Residue swaps in a nanobody modelled against a ubiquitin-conjugating enzyme

The target was a ubiquitin-conjugating enzyme from Bythopirellula polymerisocia: MSTLEHDLRNLSCAGFSLWVDERRRFVIVEHVQLPLGYDRHWIPVLIELPRSYPMVPPGVGGNRVYIPKGMRFLGSLLQDVHPACTPNFITPGWRDWAWLCYEKIDWNPLRDDLITFIELIRANLTNPTTF

The starting binder was this nanobody, numbered sequentially along its chain: DVQLVESGGGLVQPGGSLRLSCAASGRTFSNYAMGWFRQAPGKEREFVVAINGGGSTMDAVSLEGRFTISRDNAKNTVYLQINSLRPEDTAVYYCASERSGLPGVIFISGEDDYWGQGTLVTVSS

Predicted complex (target, then binder):
Amino acid sequence: MSTLEHDLRNLSCAGFSLWVDERRRFVIVEHVQLPLGYDRHWIPVLIELPRSYPMVPPGVGGNRVYIPKGMRFLGSLLQDVHPACTPNFITPGWRDWAWLCYEKIDWNPLRDDLITFIELIRANLTNPTTF
Amino acid sequence: DVQLVESGGGLVQPGGSLRLSCAASGRTFSNYAMGWFRQAPGKEREFVVAINGGGSTMDAVSLEGRFTISRDNAKNTVYLQINSLRPEDTAVYYCASERSGLPGVIFISGEDDYWGQGTLVTVSS
């Protein structure tokens, strides 16, 4: 049983709705709760998984994390979001993804999984750089 | 025993619309994800659109929102509404239902899903 299968089961048990493409190696996690200050409460997050996950965290080696385009924090657009960089193959009910660029994350493959990764993304979004 | 039976395929003109149906039997499918895939001649099968047990949907970007899924849990049936049909939409359309038993999880590749036999949609040019 792969570590990814364990993470998917844990996410399902935690109540997330998921879209998974094992061939293209991505997961979309629906209804990730945002920190206070945003123009919306919940977002989907698209996570591209490196081939060696969990030894390598998501968001490295050409693998990206995407959030909806046009999110605003306290009325301002996010600076570390790249709306011209979007996945070409799929959208989860809406059309516009933007690549979320974030600072290096302290990743421990023995401790961390997709649930902890979602919390790290949420922490990154708590004090975003805006225009 | 899970069975999926597609219907509603046929010959349509470009710019037209078509509604496909997929009747599911062998279990109550309301908690399971359902989806539509298609395979054009000489091409790999591709994801079109899916709906999860909670009613959220996802579609392929390349299809420009022309494909809409809905479900009727009382009839164990899902529908695919195809609008603004183009010749490149000509394909065999397949209904799929998740097999995995992980509530709320949809595998877009479809490798472990239950599959119907398909229904042919031909768009004349």

All structures and changes in binding were computed predictions, and none was checked by experiment.

1. The starting design, serving as the first template, received two swaps: M to S at position 58 in CDR2 and I to M at position 106 in CDR3. Computed binding went down sharply. Binder M58 had rested against target W19, T91 and P92, while I106 had touched W19 and formed backbone hydrogen bonds with target L18 and V20. The variant could not be placed reliably. Losing methionine's long nonpolar side chain was a plausible cause, but the two effects could not be separated.

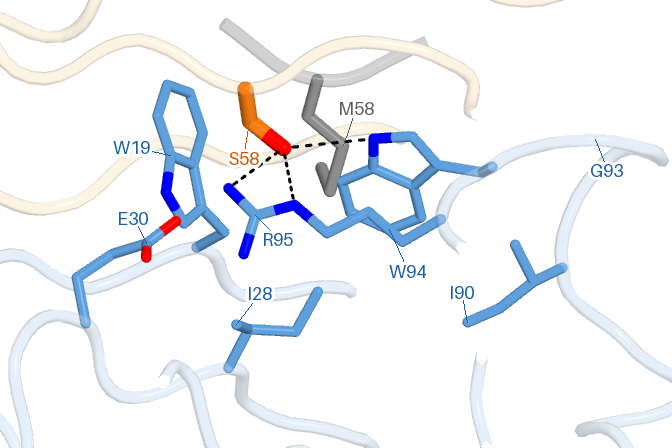
M to S at binder position 58 near target W19, I28, E30 and I90, with the old side chain gray, the new one orange and target residues blue. Throughout, dashed lines are the polar contacts of just the one model drawn; the text goes by what most predictions agree on, which may be fewer bonds.

2. Swapping G to S at position 104 in CDR3 was predicted to impair binding. The backbone of binder G104 had been hydrogen-bonded to that of L18, in a target strand. The variant had no dependable binding geometry, so the need for glycine's small size or flexibility remained an inference.

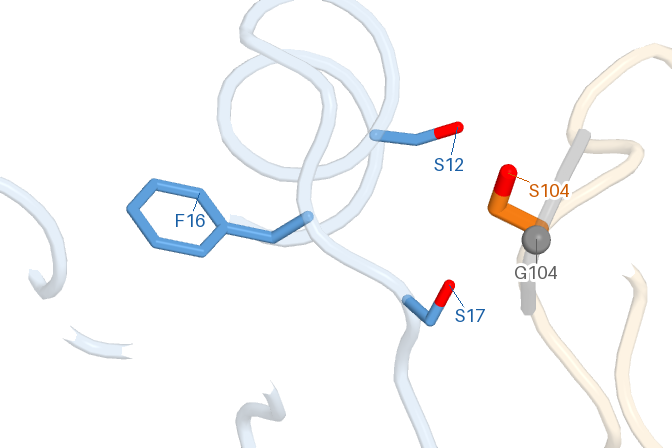
G to S at binder position 104, with target S12, F16 and S17.

3. With G to Y at position 104, predicted binding was weaker than the template's. A bulky aromatic ring replaced a single hydrogen where the binder's backbone had met target L18. Crowding was possible, although the modelled complex was too uncertain to show it.

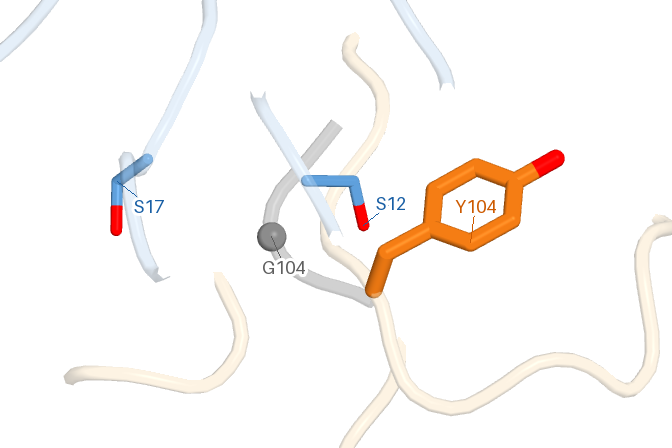
G to Y at binder position 104, overlaid on the template's pose, with target S12 and S17.

4. The swap of V to L at position 105 in CDR3 made the nanobody less likely to bind, by the model. Binder V105 had lain against target L18, and no reliable contacts could be assigned to leucine. Valine branches close to the backbone and favors extended strands, so it may have suited this segment better.

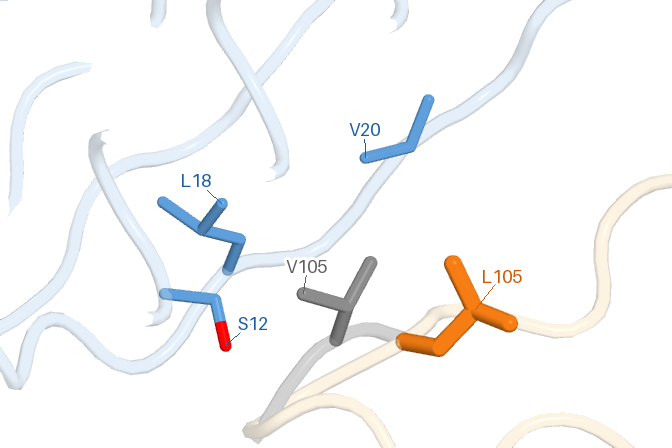
V to L at binder position 105, overlaid on the template's pose, with target S12, L18 and V20.

5. This round changed A to T at position 50 in CDR2, and computed binding went down. The methyl group of binder A50 had sat against target W19. A larger, partly polar threonine may have fitted poorly beside that ring, though the variant's placement was uncertain.

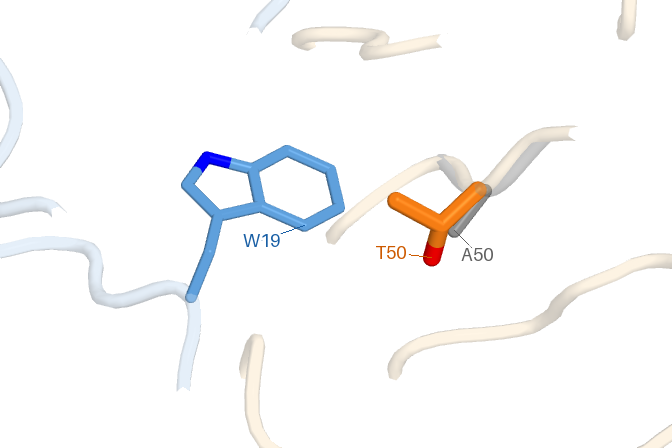
A to T at binder position 50, overlaid on the template's pose, with target W19.

6. Changing F to L at position 107 in CDR3 was predicted to diminish binding. Binder F107 had spanned target L8, in a helix, and target V20 and E22. No trustworthy complex emerged, but leucine plausibly lacked the breadth to cover the same patch. The starting design remained the template.

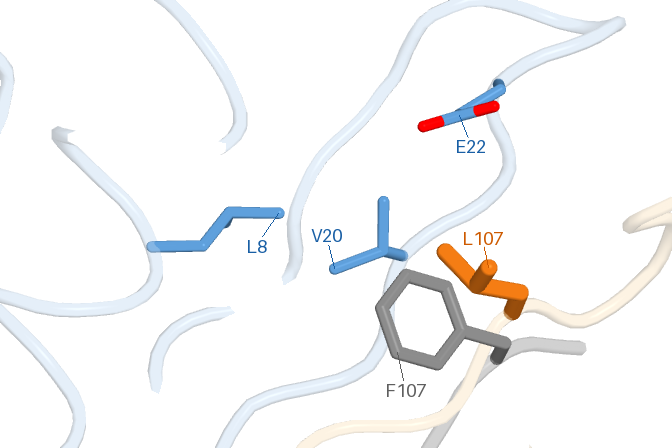
F to L at binder position 107, with target L8, V20 and E22.

7. Two swaps were combined, N to S at position 52 in CDR2 and E to K at position 111 in CDR3, and predicted binding was much stronger. Binder N52 had only grazed target S17, W19 and E30, and serine kept just a marginal contact with W19. Binder E111 had held a negative charge near target E22, also negative, whereas the positive lysine merely brushed that residue. Relief of repulsion was a likely explanation, although this round isolated neither swap. The variant became the template.

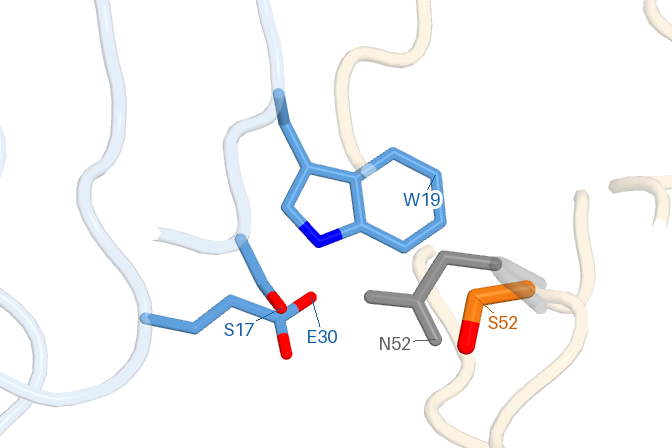
N to S at binder position 52, with target S17, W19 and E30.

8. Within CDR3, I to V at position 106 together with I to L at position 108 was predicted to improve binding. Both binder positions kept their backbone hydrogen bonds to the target strand and their contact with target W19. L108 still met target V20 and F26, but touched I90 in place of D21. Binder M58 also gained contact with target I90, and binder V61 with F89 and I90. The pair may have seated the binder more snugly against this nonpolar target loop, and both swaps were carried forward.

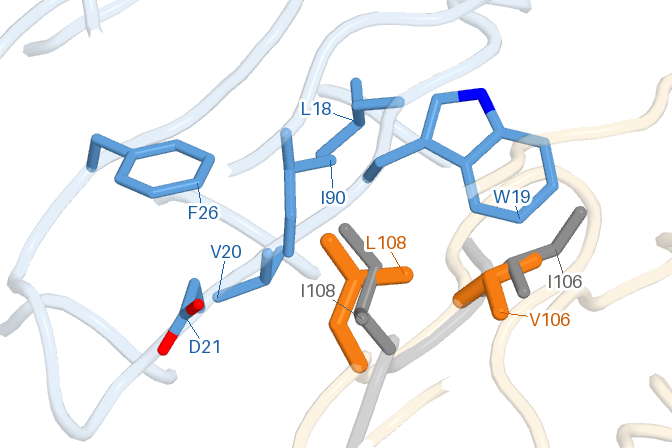
I to V at binder position 106 and I to L at position 108, with target L18, W19, V20, D21, F26 and I90.

9. After the swap of I to V at position 51 in CDR2, computed binding was essentially unchanged. Either residue only skimmed target W19, so removing a methyl group probably mattered little. Binder L108 exchanged its contact with target I90 for one with D21. The swap was not kept.

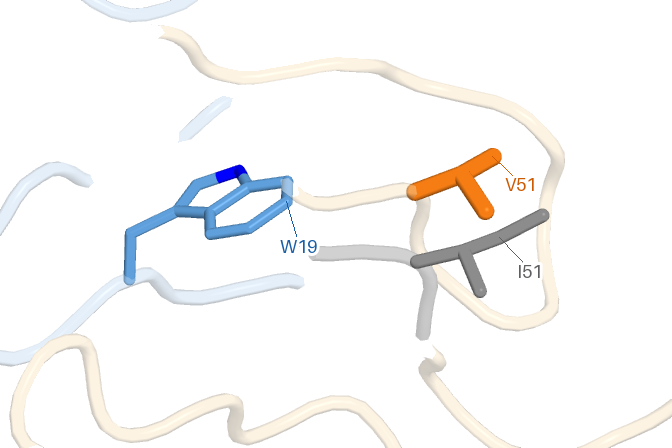
I to V at binder position 51, with target W19.

10. Swapping L to F at position 108 left the nanobody far less likely to bind, by the model. Binder L108 had nestled among target W19, V20, F26 and I90, with a backbone hydrogen bond to V20. Phenylalanine made no consistent contact with the target, and binder M58 lost target I90 and P92. The rigid ring was probably too large for a site that had accommodated both leucine and isoleucine.

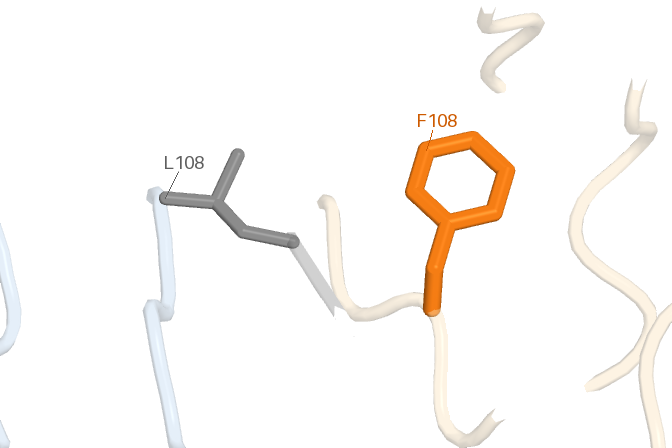
L to F at binder position 108, with the template overlaid on the variant's pose and no target residues drawn.

11. Computed binding went down with G to E at position 104. Glutamate preserved the backbone hydrogen bond to target L18, but binder L102 lost contact with target L8, and binder P103 lost its hydrogen bond to target S12. Binder L108 gained target D21. A side chain at 104 may have shifted the preceding residues away from the target helix, and the template was retained.

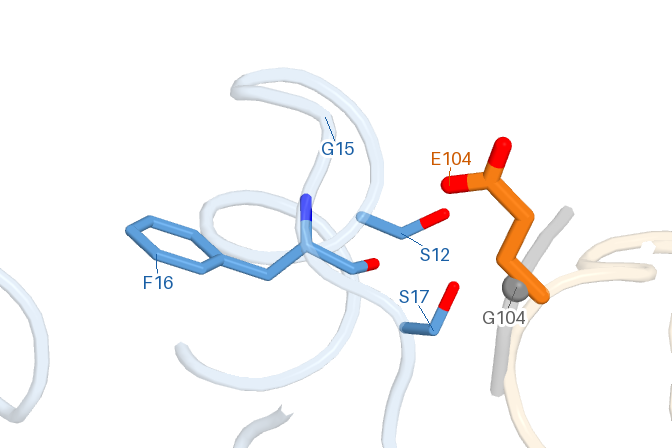
G to E at binder position 104, with target S12, G15, F16 and S17.

12. The swap of S to N at position 52, which restored the starting residue, was predicted to boost binding. Where serine had hardly reached target W19, asparagine lay against the ring and hydrogen-bonded to target E30, as its longer amide side chain allows. Binder V61 gained target N88, while binder L108 lost I90. This variant became the template. The result suggested that K111 had driven the gain in round 7, although positions 106 and 108 had changed in between.

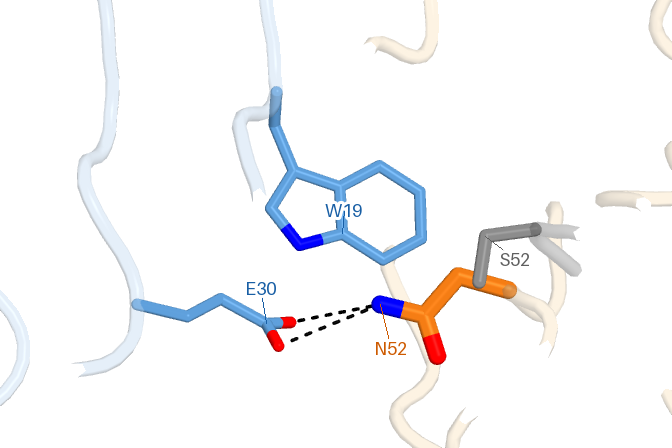
S to N at binder position 52, with target W19 and E30.

13. With P to N at position 103 in CDR3, predicted binding was much weaker. Both residues made the same backbone hydrogen bond to target S12, so the contacts did not explain the result. Proline's ring restricts the backbone and may have held the loop in a suitable shape.

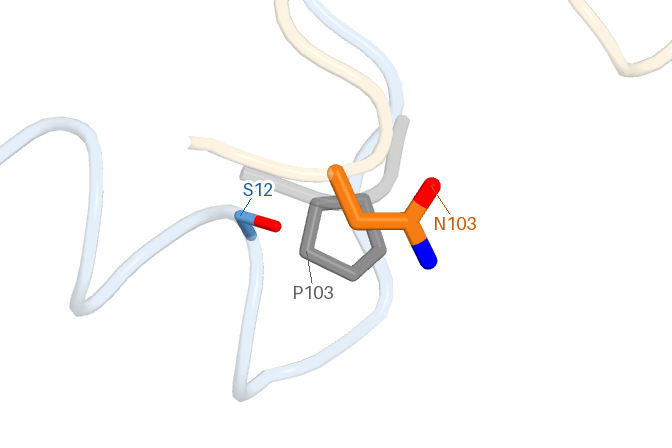
P to N at binder position 103, with target S12.

14. This round paired D to L at position 59 in CDR2 with G to D at position 104, and computed binding went down steeply. Binder D59 had made only glancing contact with target I90, T91 and P92, while G104 had bonded to the backbone of target L18. The variant yielded no credible arrangement on the target. Earlier rounds cast suspicion on the loss of glycine, but a contribution from position 59 could not be excluded.

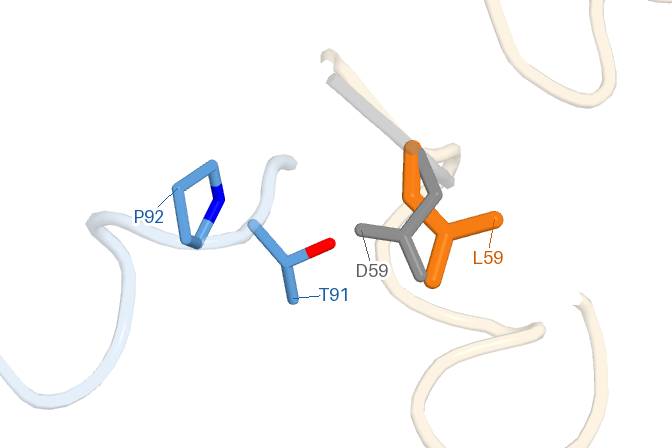
D to L at binder position 59, overlaid on the template's pose, with target T91 and P92.

15. Combining G to S at position 104 with L to I at position 108 was predicted to impair binding. Binder S104 kept the backbone bond to target L18 and added hydrogen bonds to target S12 and the backbone of F16. Binder E44 also gained a salt bridge with target R23. However, binder P103 lost its bond to S12, position 108 lost target W19, and binder V61 lost target F89. The added polar contacts apparently did not offset these losses. Neither swap could be blamed alone, and neither was kept.

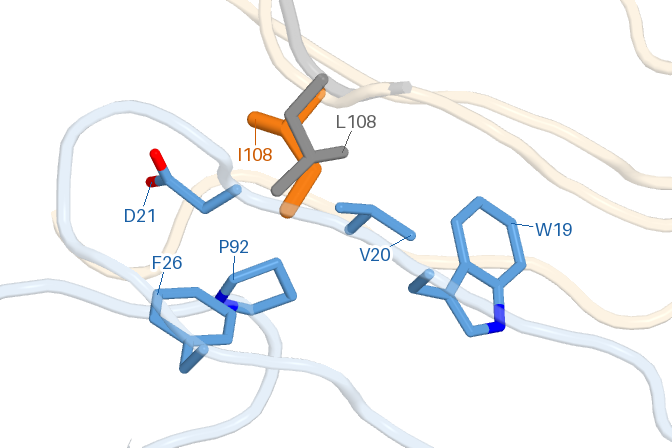
L to I at binder position 108, with target W19, V20, D21, F26 and P92.

The best design overall came from round 12, and its predicted binding was much stronger than that of the starting nanobody. It carried I to V at position 106, I to L at position 108 and E to K at position 111, and its interface was modelled with confidence.

Its sequence was: DVQLVESGGGLVQPGGSLRLSCAASGRTFSNYAMGWFRQAPGKEREFVVAINGGGSTMDAVSLEGRFTISRDNAKNTVYLQINSLRPEDTAVYYCASERSGLPGVVFLSGKDDYWGQGTLVTVSS

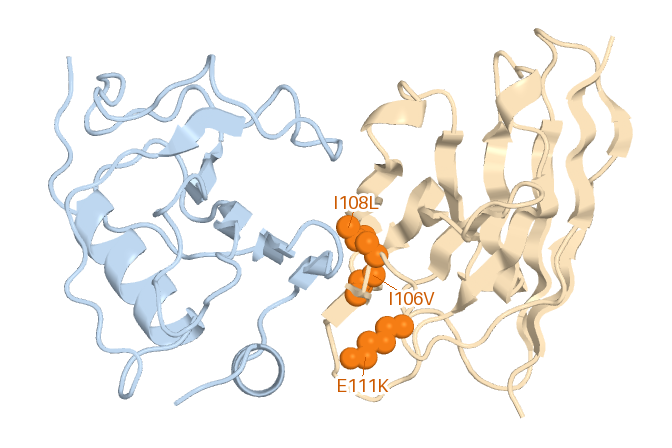
The whole final complex, with the target pale blue, the binder pale orange and side chains that differ from the start as orange spheres.

For this target, the predictions favored a CDR3 that paired its backbone with target L18 and V20 through binder positions 104, 106 and 108. The preferred residues were rigid proline at 103, glycine at 104, compact valine at 105 and aromatic phenylalanine at 107, with aliphatic valine at 106 and leucine at 108 supported as a pair. Target W19 was the center of the packing, surrounded by binder V106, L108, a small A50, a long nonpolar M58 and the amide of N52. Binder N52 and S56 hydrogen-bonded to target E30, and framework residue V61 covered the target loop from N88 to T91.

The predictions also appeared to favor lysine over an acidic residue at binder position 111, near target E22. They disfavored every replacement tried for G104, an aromatic ring at 108, asparagine at 103, larger side chains at 50 and 105, and a smaller one at 107.